Side-chain chemistry of a nanobody against a STAS domain

The site on this STAS domain-containing protein from Actinomycetes poses a mixed chemical problem. Its helices and loops expose leucine, isoleucine and valine close to arginines and polar amides, so a binder has to cover greasy surface without stranding the polar groups beside it. Nothing here has been measured: every structure and every effect on binding is a computed prediction.

The target sequence is: MTEPGKIIVNTTRVNTTVIMNCSGDLDVTTAAILERQIEDALRTDPAAIVVDLTELDFLAARGMNVLIAATGRLGDRVKFLVVADGPKTRRPMTLIGVDNQVSLHPTRATALAAVDPAGPGATLSV

The starting nanobody is: QVQLQESGGGLVQPGSSLRLSCAASGFTLSDSNMHWVRQAPGKGPEWVSSIVGPEGTTYYATSVKGRFSISRDNPSKTLYLQMNSLRPEDSAVYYCARIDDDSSATEDTLDRYRGQGTQVTVSS

Co-folded model of the target and the binder:
């Protein structure tokens, strides 16, 4: 049920990567929903979690703190990547330097390439 | 007028400790979300730590977690950053900033709600 808190998280999977497509608002009233989805995804032992904010309408400081906390908790064993581009999502994070902590990517495609640099479309030269 | 003034920086050796202060006026510190951000010459801003919500939940960048501690003292209207086990890569100008929990960061809010900064230099 979509709560008046105004976030929808649609979770999909590509290989061993969990993708969370977020729409609505990520703020003090909705942050716990995303936190719970991240914890649920971790139970499936993924190689990576991608939080896609392309459809997000508003990113408040509380939402940024969720992304920061997830990055720190997952460490190097589970890659944590965020798709954000434009003034509603990426710009607030780069203005305060959260991009030093959170791996930001302008598109889902570039985030997925960062998960597996030698993925299906890549040609390796020896 | 909202004003933030950082102090407590200095030149120290690796392994040293420093305590940064941020004197706040023109707003209620206990109701505000406060952040420390640092910037080294020629580099973009780097988020360091936040204290968020009325419960005072704290967050730290991975590079400082376990070494730095953010706190606020509401009677003195002062935000602190205790920095222990300082490293050369911690050298920067440190700024405190107010960005409320329900707000997003913008150029406008950072121009109004950030101090002048205090220099921390960690060098042998």
């Amino acid at each position: 049920m979509t709560e008046p808190g105004k976030i929808i998280v649609n979770t999909t999977r590509v290989n061993t990567t969990v993708i969370m497509n977020c729409s609505g608002d990520l703020d003090v009233t909705t942050a716990a929903i995303l936190e719970r989805q991240i914890e649920d995804a971790l139970r499936t032992d993924p190689a990576a979690i991608v939080v896609d904010l392309t459809e997000l309408d508003f990113l408040a400081a509380r939402g940024m703190n969720v992304l920061i906390a997830a990055t720190g908790r997952l460490g190097d064993r589970v890659k944590f990547l965020v798709v954000a581009d434009g003034p509603k999502t990426r710009r607030p994070m780069t203005l305060i330097g959260v991009d030093n902590q959170v791996s930001l990517h302008p598109t889902r495609a570039t985030a997925l390439a960062a998960v597996d640099p030698a993925g299906p479309g890549a040609t390796l030269s020896v | 007028q909202v004003q933030l003034q950082e102090s407590g920086g200095g030149l120290v050796q690796p392994g040293s400790s420093l305590r940064l202060s941020c004197a706040a006026s023109g707003f209620t510190l206990s109701d505000s979300n406060m952040h420390w951000v640092r910037q080294a010459p020629g580099k973009g801003p780097e988020w360091v730590s936040s204290i968020v919500g009325p419960e005072g939940t704290t967050y730290y960048a991975t590079s400082v977690k376990g070494r730095f501690s953010i706190s606020r003292d509401n009677p003195s209207k002062t935000l602190y950053l205790q920095m222990n086990s300082l490293r050369p890569e911690d050298s920067a100008v440190y700024y405190c900033a107010r960005i409320d929990d329900d707000s997003s960061a913008t150029e406008d809010t950072l121009d109004r709600y950030r101090g002048q900064g205090t220099q921390v230099t960690v060098s042998s």

Numbering runs sequentially along each chain, with no antibody scheme. At the start, the nanobody's CDR3 loop reaches from target Arg62 to Arg91, while its framework lies against the target stretch from Ile96 to Gln101. Each mutant is built on the baseline, meaning the best design so far, and compared with it.

I99T+A105G changes two CDR3 residues, Ile99, which rests on target Ile96, and Ala105, which rests on target Pro92. Judged against the baseline, this mutant's predicted hold is far looser. It has no reliable pose to inspect. Both mutations remove nonpolar surface and glycine adds flexibility, so either could be responsible.

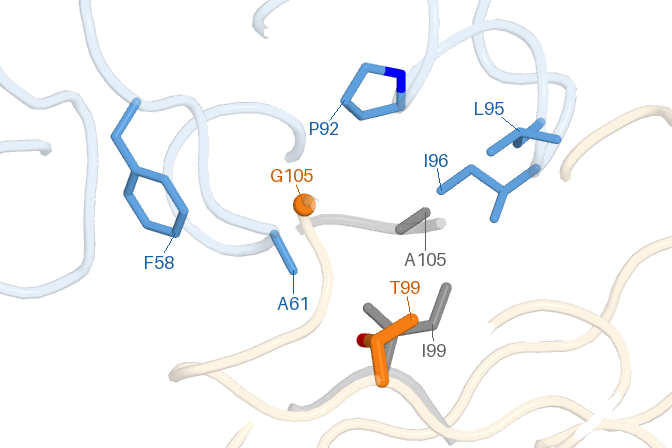
I99T+A105G laid onto the earlier pose, with old side chains gray, new ones orange, and target Phe58, Ala61, Pro92, Leu95 and Ile96 blue. Throughout, dashed lines are the polar contacts of just the one model drawn; the text follows the consensus of the predictions, so the two can differ.

D101L+E107P replaces two CDR3 acids. Asp101 forms a salt bridge with target Arg62 and backbone hydrogen bonds with Ala61 and Arg62, while Glu107 pairs with target Arg91 and leans on Leu95. If tested, the mutant should come out far behind the baseline. Again no dependable pose emerges. Losing both charge pairs is a plausible cause, though proline may also distort the loop.

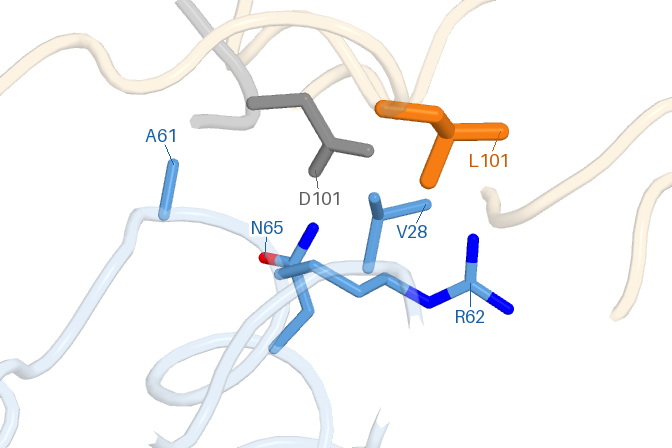
D101L beside target Val28, Ala61, Arg62 and Asn65.

Y59N, in CDR2, exchanges a ring lying on target Asn65 and Ala69 for a short amide. It is predicted to improve binding, and it becomes the baseline. Asn59 sits against target Gln101 and hydrogen bonds to it, and binder Trp47 gains contact with target Ile96. These additions seem to outweigh the hydrogen bonds that binder Glu46 and Trp47 lose to target Asn100.

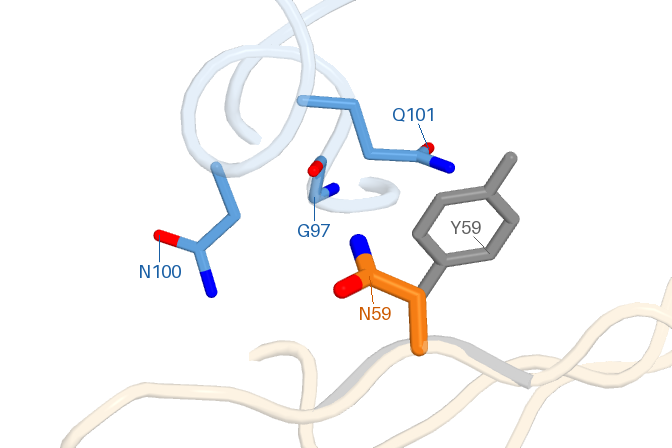
Y59N near target Gly97, Asn100 and Gln101, with the old binder laid onto the new pose.

L110V shortens a CDR3 leucine that, in this baseline, touches target Leu95. Predicted affinity holds about steady, and the baseline keeps leucine. Valine still reaches Leu95. The binder loses backbone hydrogen bonds from Asp101 and Ser103 but gains packing through Asn33, Val37 and Pro45, and these changes may roughly cancel.

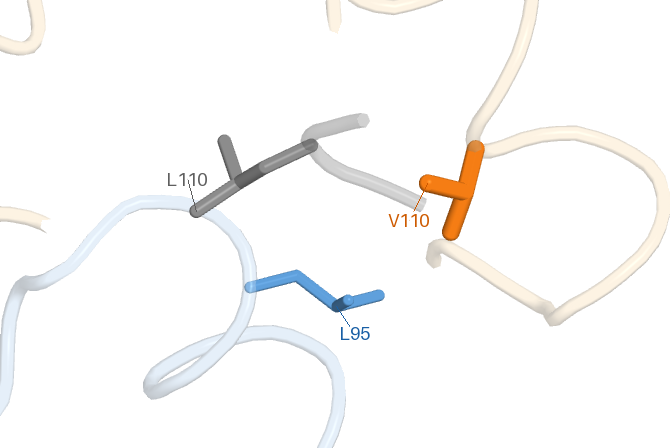
L110V beside target Leu95, with the old binder laid onto the new pose.

N59Q+L110F lengthens the amide bonded to target Gln101 and puts a ring in place of the leucine on target Leu95. The modelled hold is looser than the baseline's. Both new residues keep those partners, but binder Ala105 leaves target Pro92 and binder Glu107 leaves target Leu95. Extra bulk may be displacing CDR3, although the two mutations cannot be judged separately.

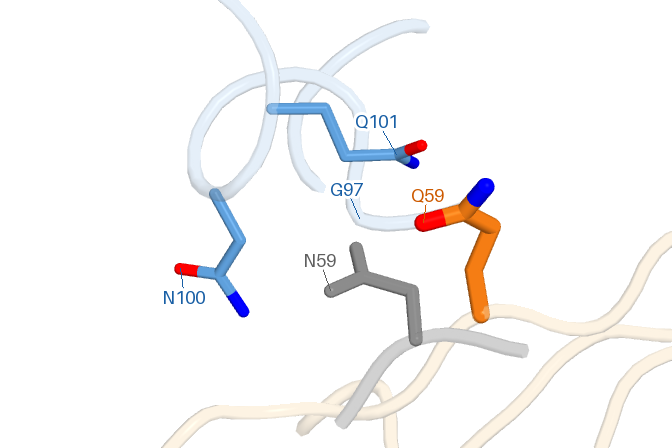
N59Q beside target Gly97, Asn100 and Gln101.

T57Y replaces a CDR2 threonine that has no lasting contact with the target. In a test, it should come out ahead of the baseline, and it is carried forward. Tyr57 lies on target Ile68 and Ala69, binder Val52 also reaches Ile68, and binder Asn33 gains a hydrogen bond to target Asn65. The ring apparently covers a nonpolar helix face that threonine leaves open.

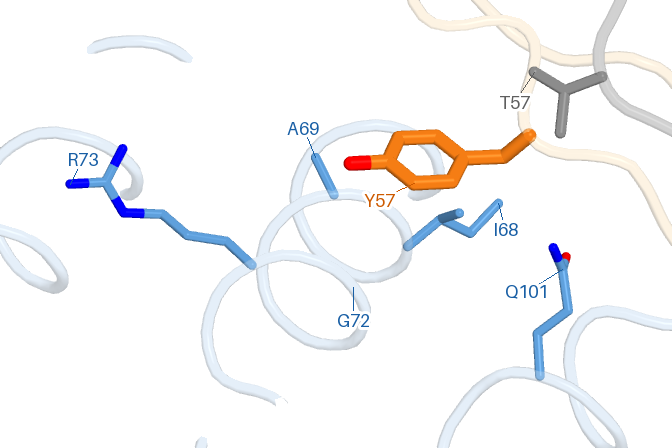
T57Y with target Ile68, Ala69, Gly72, Arg73 and Gln101.

V52F enlarges the CDR2 valine that now touches target Asn65 and Ile68. It is expected to make little difference to binding, so valine stays. Phe52 contacts target Ile68 and Val98, while binder Tyr57 slips off target Ala69. This looks like a trade of contacts with no net benefit.

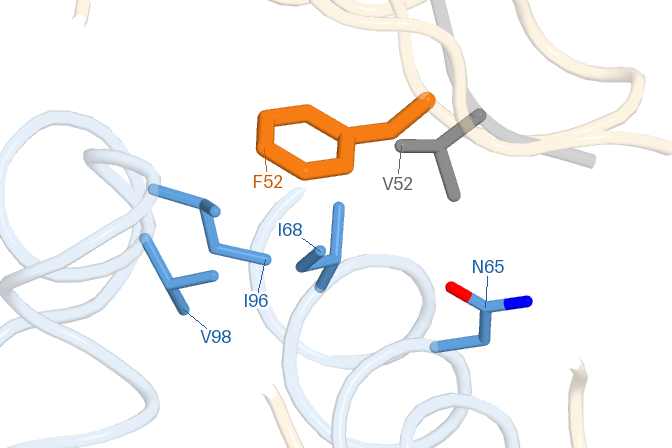
V52F among target Asn65, Ile68, Ile96 and Val98.

Y57R substitutes a long, positively charged side chain for the ring on target Ile68 and Ala69. Under this mutation, computed affinity goes down. The pose shifts and Arg57 forms a salt bridge with target Glu35, while binder Asn33, His35 and Val52 lose contacts. The new charge pair seemingly cannot repay the lost packing.

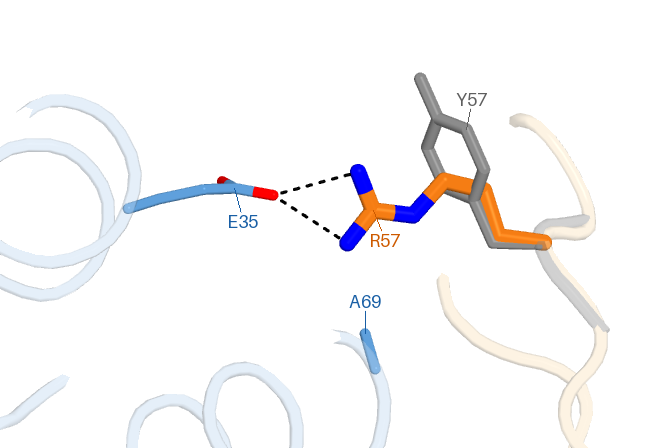
Y57R with target Glu35 and Ala69, the old binder laid onto the new pose.

L110V is next made on the Tyr57 baseline, where Leu110 touches both target Leu95 and Ile96. Here the predicted hold is far looser. Valine only grazes Ile96 and no longer rests on Leu95. Leucine's reach seems to matter in this arrangement, so a mutation tolerated in one background need not be tolerated in another.

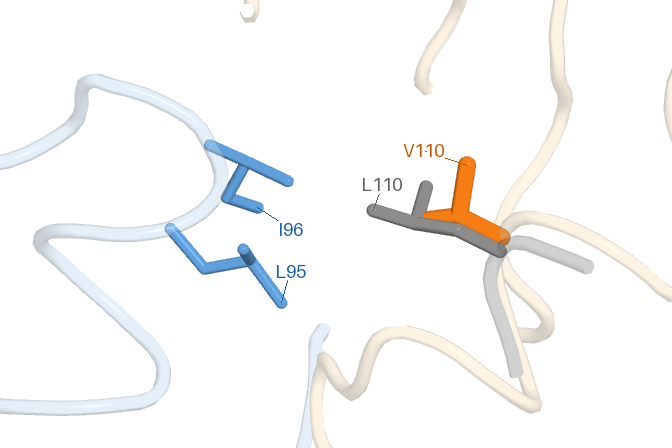
L110V beside target Leu95 and Ile96.

S103L+D111E alters two CDR3 residues. Ser103 bonds to target Ala61 backbone to backbone, and Asp111 has no persistent target contact. If tested, the pair should finish ahead of the baseline, and both mutations are kept. Leu103 retains the backbone bond and Glu111 still has no steady partner. Elsewhere, binder Glu55 gains a salt bridge with target Arg73, and binder Leu110 lets go of target Leu95. The local contacts do not explain the gain, and neither mutation can be credited alone.

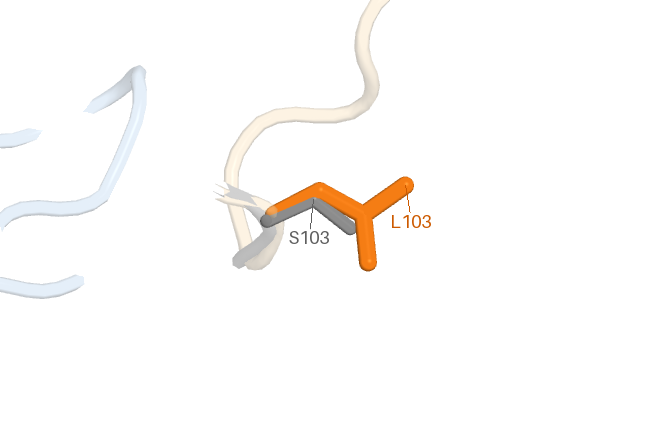
S103L, with no target residue near enough to be drawn.

D101L, this time alone, removes the CDR3 acid paired with target Arg62, at a residue whose backbone also bonds to Ala61 and Arg62. It is predicted to impair binding severely. No trustworthy pose remains. Leucine is not much larger than aspartate but offers arginine no countercharge, which suggests that the salt bridge anchors the loop.

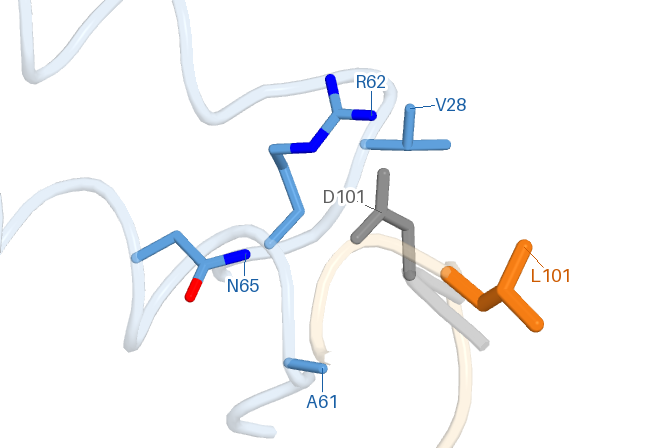
D101L with target Val28, Ala61, Arg62 and Asn65.

A105E puts an acid where a CDR3 methyl group sits against target Pro92 and Ile96. Predicted affinity goes down sharply. The nanobody takes a different pose, with Glu105 forming a salt bridge to target Lys88. The original nonpolar niche presumably cannot accept a longer, charged side chain.

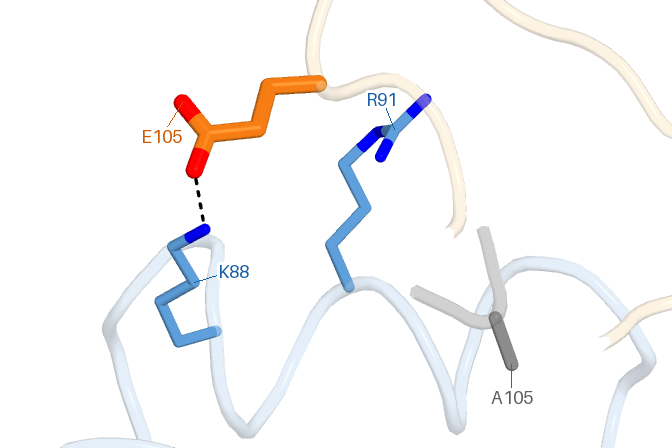
A105E with target Lys88 and Arg91, the old binder laid onto the new pose.

I99V+L110F trims Ile99, which now just brushes target Ala61, and enlarges Leu110, which lies on target Ile96. Against the baseline, the computed hold is looser. Val99 remains marginal, Phe110 touches both Leu95 and Ile96, and binder Glu55 loses its bridge to target Arg73. The cause is unclear, but the ring's wider contact does not make this pair a better design.

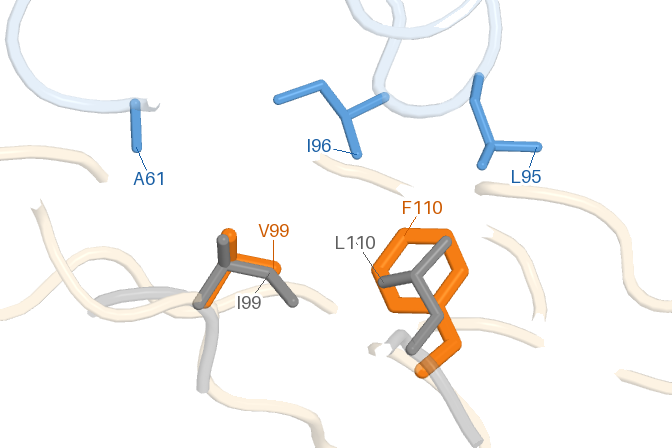
I99V+L110F with target Ala61, Leu95 and Ile96.

Y57W offers a larger ring in place of the tyrosine on target Ile68 and Ala69. Put to a test, it should come out about level with the baseline, which keeps tyrosine. Trp57 covers the same residues and extends to target Gly72, suggesting that the useful surface is already covered.

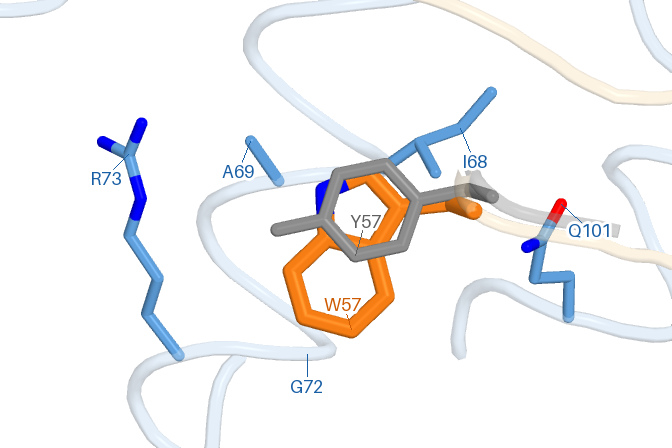
Y57W with target Ile68, Ala69, Gly72, Arg73 and Gln101.

A105H brings an imidazole ring to the alanine's place against target Pro92 and Ile96. It is expected to impair binding. The pose shifts, His105 finds no stable contact, and binder Asn33, His35 and Glu55 lose their former partners. Taken with the glutamate mutant, this points to a space suited to something small and nonpolar.

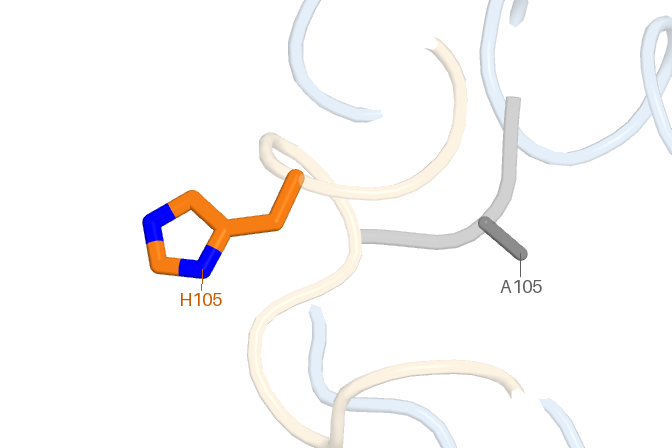
A105H, with the old binder laid onto the new pose and no target residue near enough to be drawn.

N59Q+L103Y changes Asn59, which now hydrogen bonds to target Gln101 and the backbone of Gly97, and Leu103, whose backbone bonds to target Ala61. Expected affinity falls steeply. Tyr103 preserves its backbone bond, but Gln59 lies against Gln101 with neither hydrogen bond. The extra methylene may misplace the amide, though a cost from the tyrosine cannot be excluded.

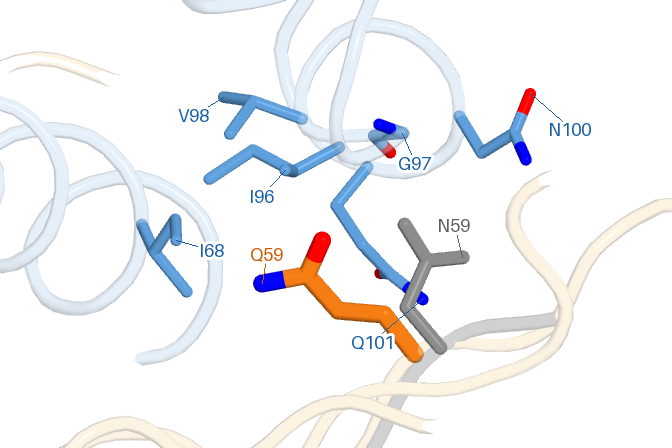
N59Q among target Ile68, Ile96, Gly97, Val98, Asn100 and Gln101.

N59G+S104F removes that same amide and replaces CDR3 Ser104, which touches target Phe58 and hydrogen bonds to the backbone of target Leu59. The predicted hold is far looser than the baseline's. Gly59 hardly reaches target Gln101, and Phe104 contacts target Phe58, Lys88 and Pro92 without the serine's bond. Both positions give up hydrogen bonds, and either loss could account for the result.

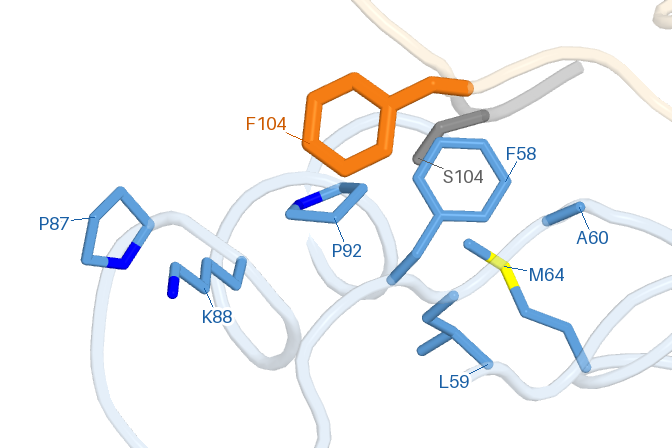
S104F with target Phe58, Leu59, Ala60, Met64, Pro87, Lys88 and Pro92.

Y57I swaps the ring on target Ile68 and Ala69 for a branched aliphatic side chain. If tested, it should come out roughly level with the baseline, so tyrosine stays. Ile57 keeps the contact with Ile68, which suggests that nonpolar cover matters more than aromaticity. Binder Glu55 loses its bridge to target Arg73 at no evident cost, so that pair is probably not essential.

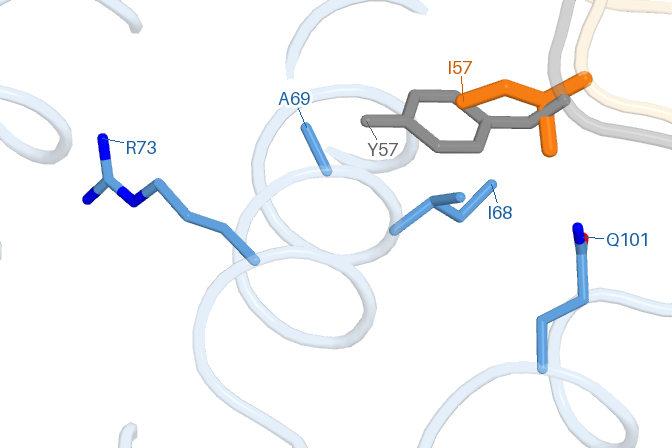
Y57I with target Ile68, Ala69, Arg73 and Gln101.

The best design of the series carries T57Y+Y59N+S103L+D111E. It is predicted to bind far better than the start, with a confidently modelled interface.

Its sequence is: QVQLQESGGGLVQPGSSLRLSCAASGFTLSDSNMHWVRQAPGKGPEWVSSIVGPEGYTNYATSVKGRFSISRDNPSKTLYLQMNSLRPEDSAVYYCARIDDDLSATEDTLERYRGQGTQVTVSS

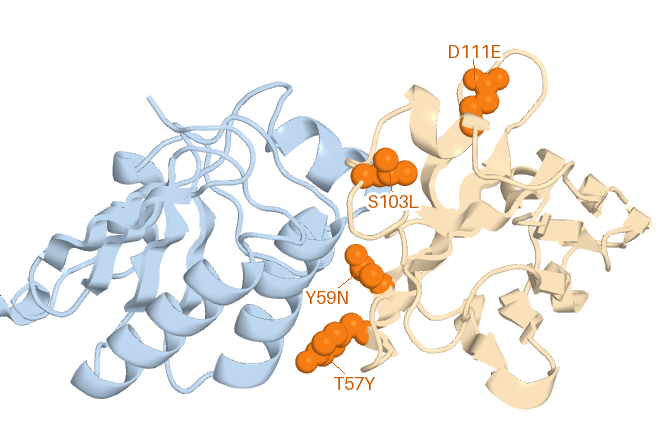
The whole final complex, with the target pale blue, the binder pale orange, and side chains that differ from the start shown as orange spheres.

The predictions favor a binder that engages this target through both CDR3 and CDR2. In CDR3, the clearest preferences are for an acid at 101 facing target Arg62, a small nonpolar residue at 105 against target Pro92 and Ile96, and leucine at 110 to reach Ile96. Binder Ile99, Ser104 and Glu107 are worth keeping, the last two for their polar bonds to target Leu59 and Arg91, although each is changed only alongside another mutation. Binder Leu103 and Glu111 are likewise supported only as a pair. In CDR2, position 57 wants a sizeable hydrophobic side chain over target Ile68, with tyrosine, tryptophan and isoleucine about equal, and position 59 does best with asparagine's short amide beside target Gly97 and Gln101.

The predictions argue against removing the charge at binder position 101, crowding 105, or shortening 110 once Tyr57 is present. They also disfavor putting charged residues on the nonpolar contacts at 57 and 105, even when a new salt bridge forms. Extra bulk at 52, or beyond tyrosine at 57, brings no expected gain.